# Substitutions in an antibody Fv against a DUF3489 domain-containing protein

The target was a DUF3489 domain-containing protein from Rhodobacterales: MIIDPKSKTKVQASKPTGQKLTRQQQLAKLLCRKSGASVAQIQKAFGWQPHTARAAISMLRKGGMAIERTDTGKGPVYGAASEG

Starting Fv, with heavy (HC) and light (LC) chains each numbered sequentially: VH: QVQLVQSGAEVKKPGSSVKVSCKASGGSINDDPIGWVRQAPGQGLEWVGSVFAIAELTNYARKFQGRVTITADKSSNIAYMELTSLRFEDTAVYYCARLAGLESEYDPDDYYYVFDVWGQGTTVTVSS VL: QSALTQPPSASGSPGQSVTISCTGTYNDIKRFDYVSWYQQHAGKVPKLMIFEVSKRPSGVPDRFSGSKSGNTASLTVSGLQAEDEADYYCSSRGSSPELIVFGGGTKLTVL

Folding the sequences together gives this model.
């Protein structure tokens, strides 16, 4: 089997904030919001396809980021594990 | 049809570094993660690490953390693996391979990886 | 060190069936359907033969089949042919930081 490449997605330009954040830092920041982020919100923030957003969450978890899934009435939301 | 072509064989001394390249054609390395797998002579396959260029994410096997750096250059469509502080046991064939994922749309925990396209391998020999 | 355990060798005569096992933990094998199998002929690159425990990529003959029971996944090669002589590796998702782990490999000899 050859699994077809995923659709190409144009990467959005980084936003200036006094220091430019990497894409990983931007995603981590989005996930650290009190509200967290759905896959759709991640897609919109970066101009990504759904599979790209899900792969990125997966790789962040494997890299050691504690990411929790919370099921809501509007679907799952992903967020950084809260501190005590 | 994606193809991955790797740089040529390397002979290195202990304590030095090697940087192996992996050029993609027929697709963009930005769209799917590229993983690196090595195989020492007469031994099995061992995952080294991966890069997901669009997300600027890397993951490294615990064994290689601190010695490996995996990068991607989107403009040239080349991924790189650099391994430093080389030892005799780093002698191996190093493969790059495309990580393909199968997933449900809403759950990253359903996401899993297979290596569906492989480069031809790069032999790295560490000898004095 | 591999987290997935395979027998180092297996053998069979042409026309027979051979089963290669791959044993891991609950999270490696039983919990999820993420087991894959790779074939590697001597001096060649690995080739994906089975994914998602039992699915075959296009172009892989149906005499290659996969299954699992408990913490053990199995690759069965039926109707053995000389060309099936190769090394076979299972793989699964790993525990953090490991994205993917491989079994130690099984050398299949066709007698």
């Amino acid at each position: 089997m050859i699994i077809d490449p995923k659709s190409k997605t144009k990467v959005q330009a980084s936003k200036p904030t006094g220091q430019k954040l990497t894409r990983q830092q931007q995603l981590a920041k989005l996930l650290c919001r009190k509200s967290g982020a759905s896959v759709a919100q991640i897609q919109k923030a970066f101009g990504w396809q759904p599979h790209t957003a899900r792969a990125a969450i997966s790789m962040l978890r494997k890299g050691g980021m504690a990411i929790e899934r919370t099921d809501t009435g509007k679907g799952p939301v992903y967020g950084a594990a809260s501190e005590g | 049809q994606v193809q991955l072509v790797q740089s040529g064989a390397e002979v290195k001394k202990p304590g030095s570094s090697v940087k192996v390249s992996c050029k993609a054609s027929g697709g963009s390395i930005n769209d799917d993660p590229i993983g690196w797998v090595r195989q020492a002579p007469g031994q099995g396959l061992e995952w080294v690490g991966s890069v997901f260029a669009i997300a600027e994410l890397t993951n490294y096997a615990r064994k290689f953390q601190g010695r490996v750096t995996i990068t991607a250059d989107k403009s040239s469509n080349i991924a790189y693996m650099e391994l430093t502080s080389l030892r005799f046991e780093d002698t191996a064939v190093y493969y790059c391979a495309r990580l393909a994922g199968l997933e449900s749309e809403y759950d990253p925990d359903d996401y899993y990886y297979v290596f569906d396209v492989w480069g031809q391998g790069t032999t790295v020999t560490v000898s004095s | 060190q591999s987290a997935l355990t395979q027998p180092p060798s297996a053998s069979g005569s042409p026309g027979q069936s051979v089963t290669i096992s791959c044993t891991g933990t609950y999270n490696d094998i039983k919990r999820f359907d993420y087991v894959s199998w790779y074939q590697q002929h001597a001096g060649k690159v690995p080739k994906l033969m089975i994914f998602e425990v039992s699915k075959r990529p296009s172009g892989v003959p149906d005499r290659f089949s996969g299954s699992k029971s408990g913490n053990t996944a199995s690759l069965t090669v039926s109707g053995l042919q000389a060309e099936d002589e190769a090394d076979y590796y299972c793989s699964s998702r790993g525990s953090s930081p490991e994205l993917i782990v491989f079994g130690g490999g099984t050398k299949l000899t066709v007698l």

All binding outcomes were computed from predicted structures, and nothing was measured.

## HC F52W and HC L57Q

HC F52 lay against target T52, A55, A56 and M59, and HC L57 against target Q24, A56, M59 and L60. Substituting both was predicted to be harmless, without gain, so the parent was kept. In a shifted pose, HC W52 lost target M59, while HC Q57 lost target L60 but hydrogen-bonded to the target A56 backbone. Gains and losses may have cancelled.

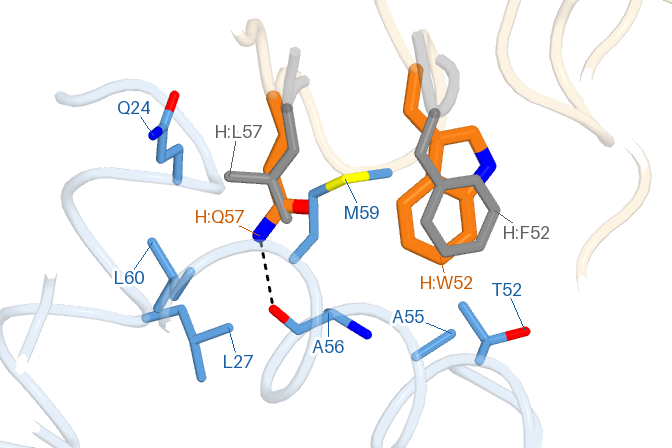
HC F52W and L57Q near target Q24, A56 and M59, with old side chains gray, new ones orange and target residues blue. In every panel, a dashed line is a polar contact in that particular model; the description keeps to bonds found in a majority of the models.

## HC R98L and LC S96Q

HC R98 had no stable target contact, whereas LC S96 hydrogen-bonded to the target K62 backbone. Predicted affinity decreased. The mutant could not be placed reliably, leaving the cause unresolved.

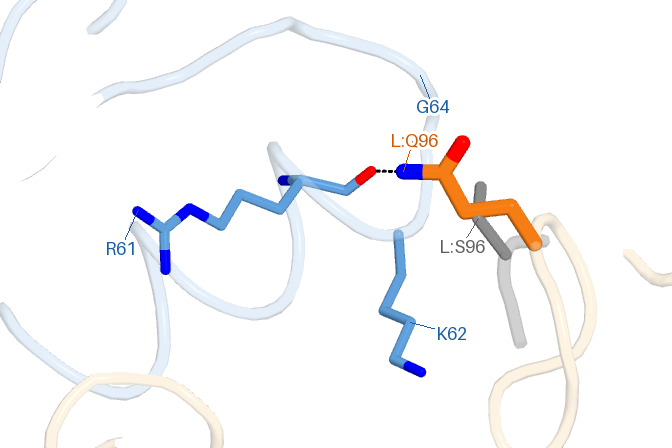
LC S96Q beside target R61, K62 and G64.

## HC L57D and HC L102E

HC L57 occupied the largely nonpolar patch around target A56, M59 and L60, while HC L102 made no persistent contact. The predicted effect was negative. No dependable pose emerged; burying a carboxylate at HC 57 may have been costly, although that substitution was not isolated.

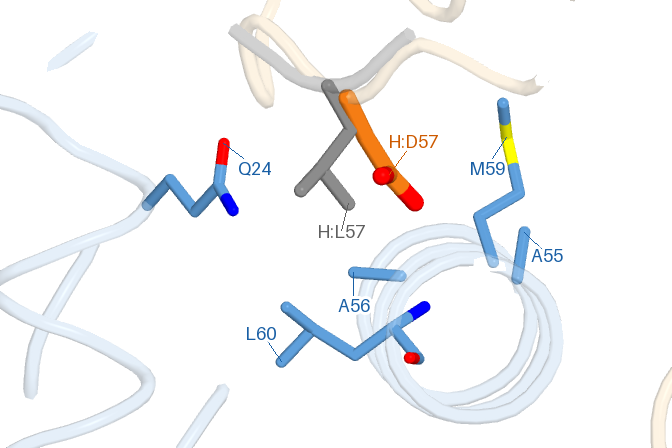
HC L57D, overlaid on the parent's pose, near target Q24, A56, M59 and L60.

## HC L57F

The same leucine, beside target Q24, A56, M59 and L60, became phenylalanine. This was predicted to weaken binding. The resulting geometry was uncertain, but since glutamine had been tolerated alongside HC F52W, the ring may have been too bulky or rigid.

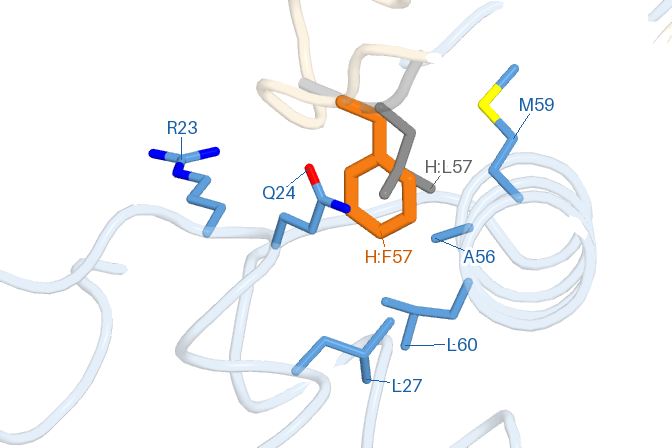
HC L57F among target Q24, A56, M59 and L60.

## HC I54A and HC E105Y

HC I54 rested on target W48 and T52, and HC E105 had no consistent partner. The pair was predicted to destabilize the complex. Alanine plausibly gave up nonpolar contact with target W48, but there was no reliable structure to support this, and the tyrosine could also have contributed.

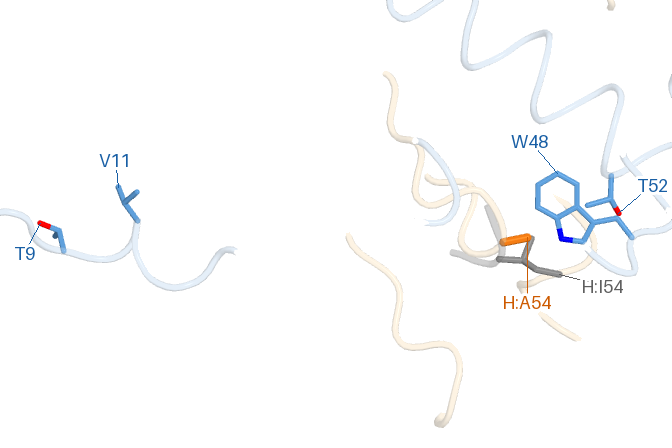
HC I54A beside target W48 and T52.

## HC S50K and HC F52W

HC S50 only grazed target M59, while HC F52 covered target T52, A55, A56 and M59. These substitutions were predicted to be harmful, and the binding mode was unresolved. Because tryptophan had been tolerated in another pairing, a long, charged lysine near target M59 was the likelier cause.

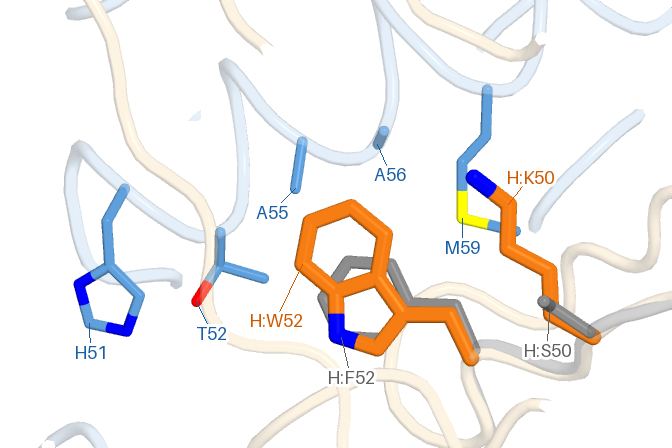
HC S50K and F52W, superimposed on the parent's pose, near target T52, A55, A56 and M59.

## HC A55P and LC E98L

HC A55 contacted target W48, and LC E98 brushed target K62. Predicted affinity fell, and the model gave no trustworthy placement. Proline may have distorted CDR-H2, or removing an acid near the target lysine may have reduced attraction.

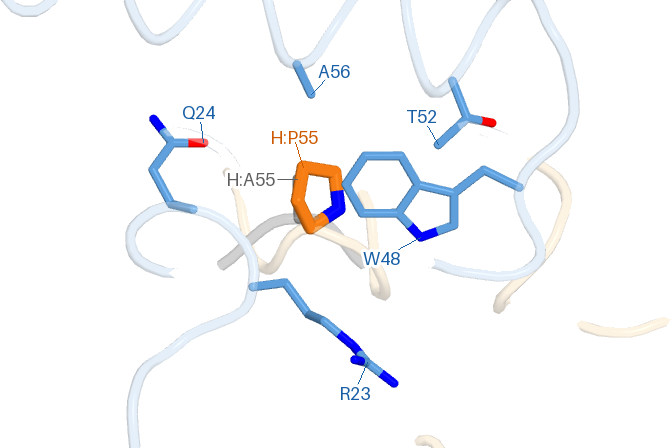
HC A55P near target R23, Q24 and W48.

## LC P57W

LC P57, in CDR-L2, made no sustained contact with the target. Tryptophan there had a negative predicted effect. The mutant's pose was uncertain, and contacts did not explain the result.

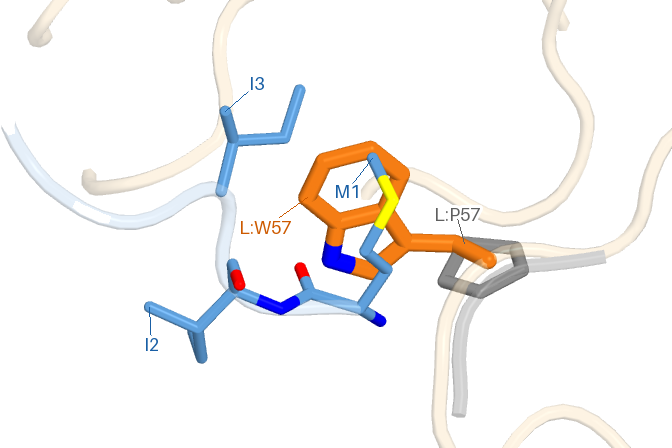
LC P57W, overlaid on the parent's pose, with target M1, I2 and I3.

## HC I54T and HC P108L

HC I54 touched target W48 and T52, while HC P108 in CDR-H3 sat against target I57 and Y78. Binding was predicted to weaken, with no well-defined complex. A more polar residue beside target W48, or loss of the proline's restraint on the loop, could have been responsible.

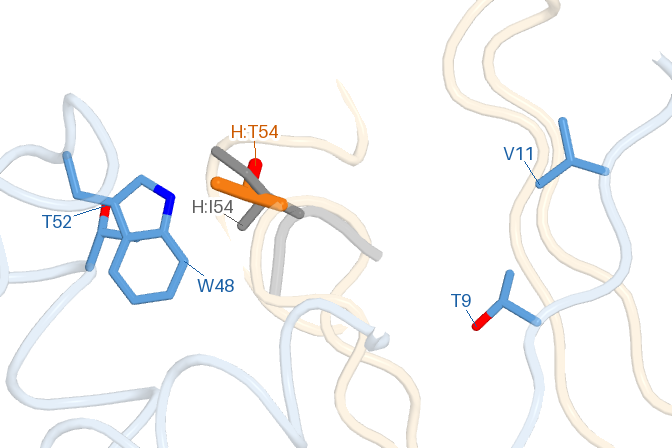
HC I54T next to target W48 and T52.

## HC F52I

The HC F52 ring in CDR-H2 lay across the helical target residues T52, A55, A56 and M59. With isoleucine, predicted affinity increased greatly, and this mutant became the parent. HC I52 kept target A55, A56 and M59, but both it and HC I54 lost target T52 as the pose shifted. New hydrogen bonds joined the HC D31 backbone to target T52 and HC D32 to target H51, and HC P108 met target R69. A smaller aliphatic side chain probably fitted the alanine-lined helix face better, letting CDR-H1 approach.

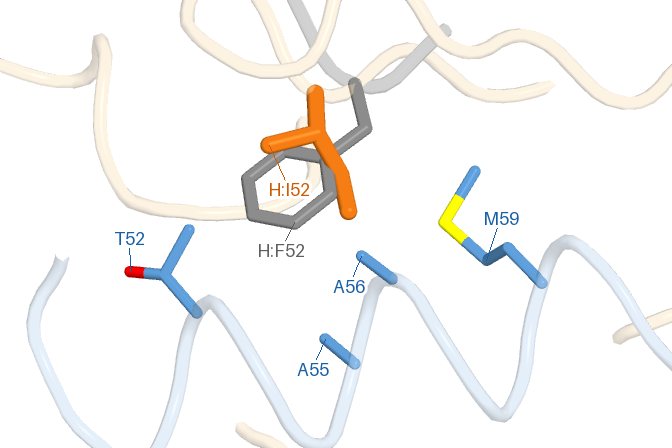
HC F52I against target T52, A55, A56 and M59.

## HC Y113F and LC I29V

HC Y113 in CDR-H3 hydrogen-bonded to target S58, whereas LC I29 had no regular target partner. The pair was predicted to be helpful and was carried forward into the parent. HC F113 packed against target A55 and S58, and the HC P108 backbone gained a hydrogen bond to target R69, although HC D109 lost one to target Y78. Removing the hydroxyl may have let the ring settle onto the helix, but a contribution from LC I29V could not be excluded.

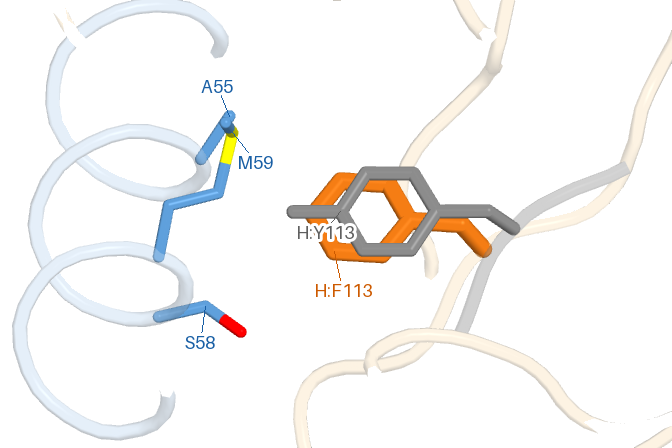
HC Y113F beside target A55, S58 and M59.

## HC P33I and HC I52L

HC P33 in CDR-H1 touched target A55 and M59, and HC I52 touched target A55, A56 and M59. Predicted affinity was essentially unchanged, and the parent was retained. Both replacements kept these contacts, and HC L52 also reached target T52, while losses elsewhere included the salt bridge from HC E103 to target R54. The patch appeared to accept more than one aliphatic arrangement.

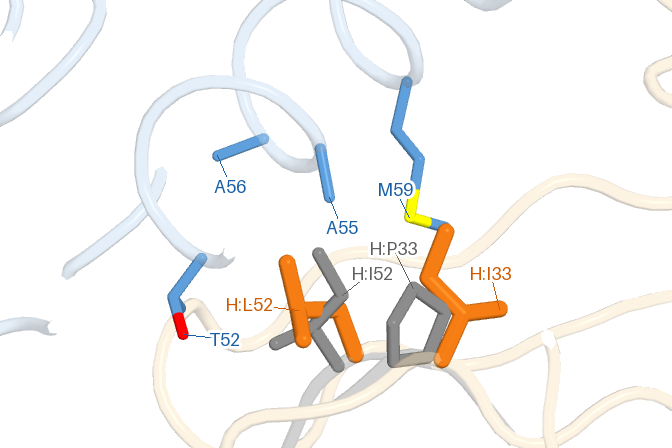
HC P33I and I52L near target T52, A55, A56 and M59.

## HC P33A and HC F113T

HC P33 lay on target A55 and M59, and HC F113 on target A55 and S58. Shrinking both was predicted to destabilize the complex severely. Neither new residue held a lasting contact, and the salt bridge between HC E103 and target R54 disappeared. Packing gained elsewhere apparently could not compensate for uncovering the helix around target A55.

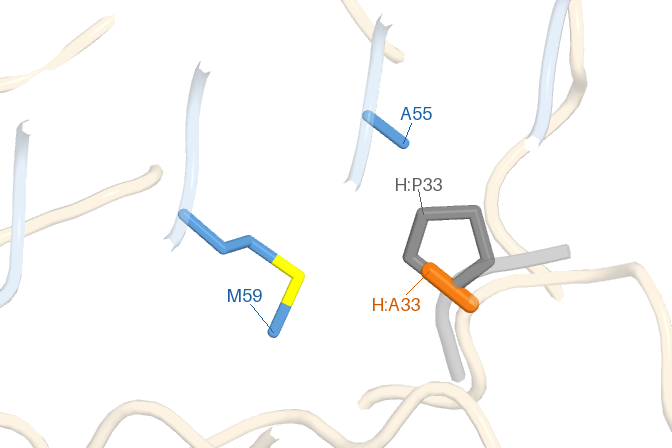
HC P33A beside target A55 and M59.

## HC V51I and HC Y111S

HC V51 made marginal contact with target M59, while HC Y111 spanned target R54, A55 and S58. The combination was predicted to be harmful. HC I51 remained peripheral, and HC S111 offered only a backbone hydrogen bond to target S58; hydrogen bonds to target T52 and R23 were also lost. Removal of the aromatic packing was the likelier cause, though it was not tested alone.

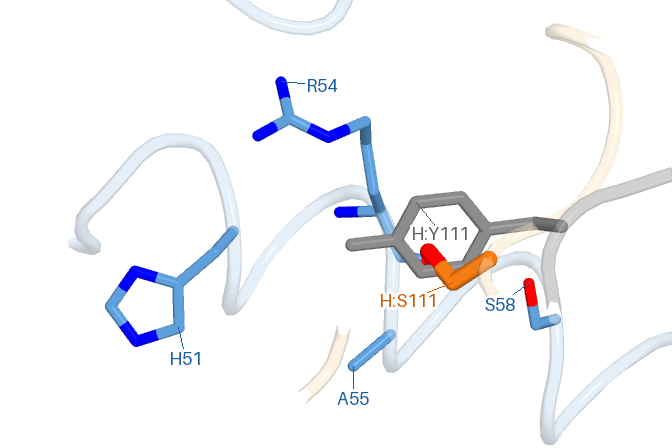
HC Y111S near target R54, A55 and S58.

## HC P108E and HC Y111W

HC P108 engaged target R69 through packing and a backbone hydrogen bond, and HC Y111 covered target R54, A55 and S58. The predicted effect was strongly negative. HC E108 preserved the target R69 contacts and added a salt bridge, but HC W111 touched only target R54, and HC D109 lost its salt bridge to target R61. Poorer ring fit or a loosened CDR-H3 may have outweighed the new charge pair.

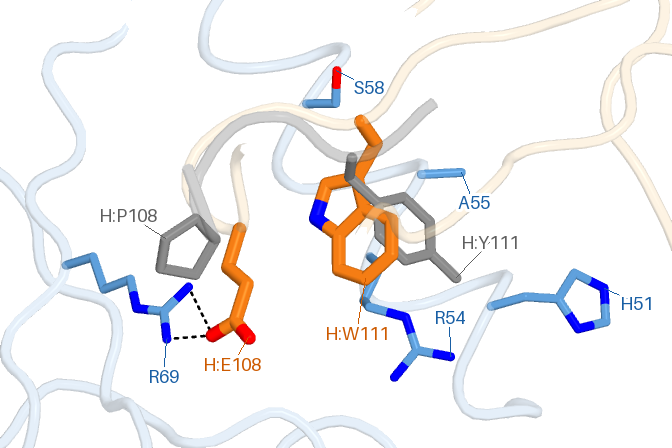
HC P108E and Y111W with target R54, A55, S58 and R69.

## Final design: HC F52I, HC Y113F and LC I29V

The best design overall was predicted to bind far more strongly than the starting Fv: VH: QVQLVQSGAEVKKPGSSVKVSCKASGGSINDDPIGWVRQAPGQGLEWVGSVIAIAELTNYARKFQGRVTITADKSSNIAYMELTSLRFEDTAVYYCARLAGLESEYDPDDYYFVFDVWGQGTTVTVSS VL: QSALTQPPSASGSPGQSVTISCTGTYNDVKRFDYVSWYQQHAGKVPKLMIFEVSKRPSGVPDRFSGSKSGNTASLTVSGLQAEDEADYYCSSRGSSPELIVFGGGTKLTVL

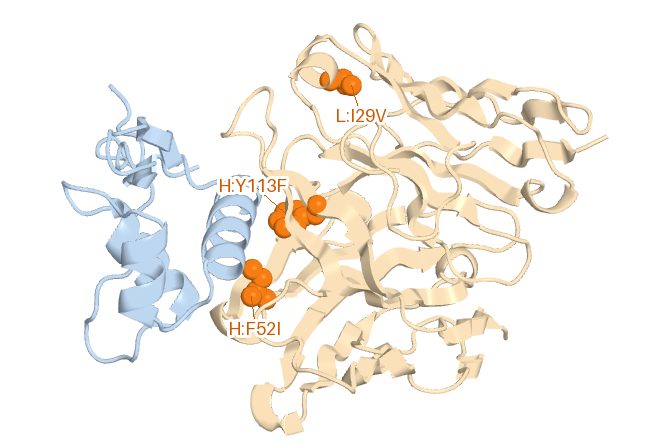
The final complex, with the target pale blue, the binder pale orange and the substituted side chains as orange spheres.

The predictions favored close nonpolar coverage of the helix around target A55, A56, S58 and M59. They supported a medium-sized aliphatic residue at HC 52, the only position where a lone substitution improved the design, together with leucine at HC 57. Paired substitutions suggested keeping nonpolar bulk at HC 33 and 54, tyrosine at HC 111 and phenylalanine at HC 113. Around this core, the final model paired the acidic HC E103 and D109 with target R54 and R61, respectively, HC P108 with target R69, and LC CDR-L3 with target K62.

The predictions argued against phenylalanine at HC 52 or 57 and tryptophan at LC 57. Less certainly, because these changes came in pairs, they disfavored new charges near target M59, smaller side chains at HC 33, 54, 111 or 113, and replacement of HC P108.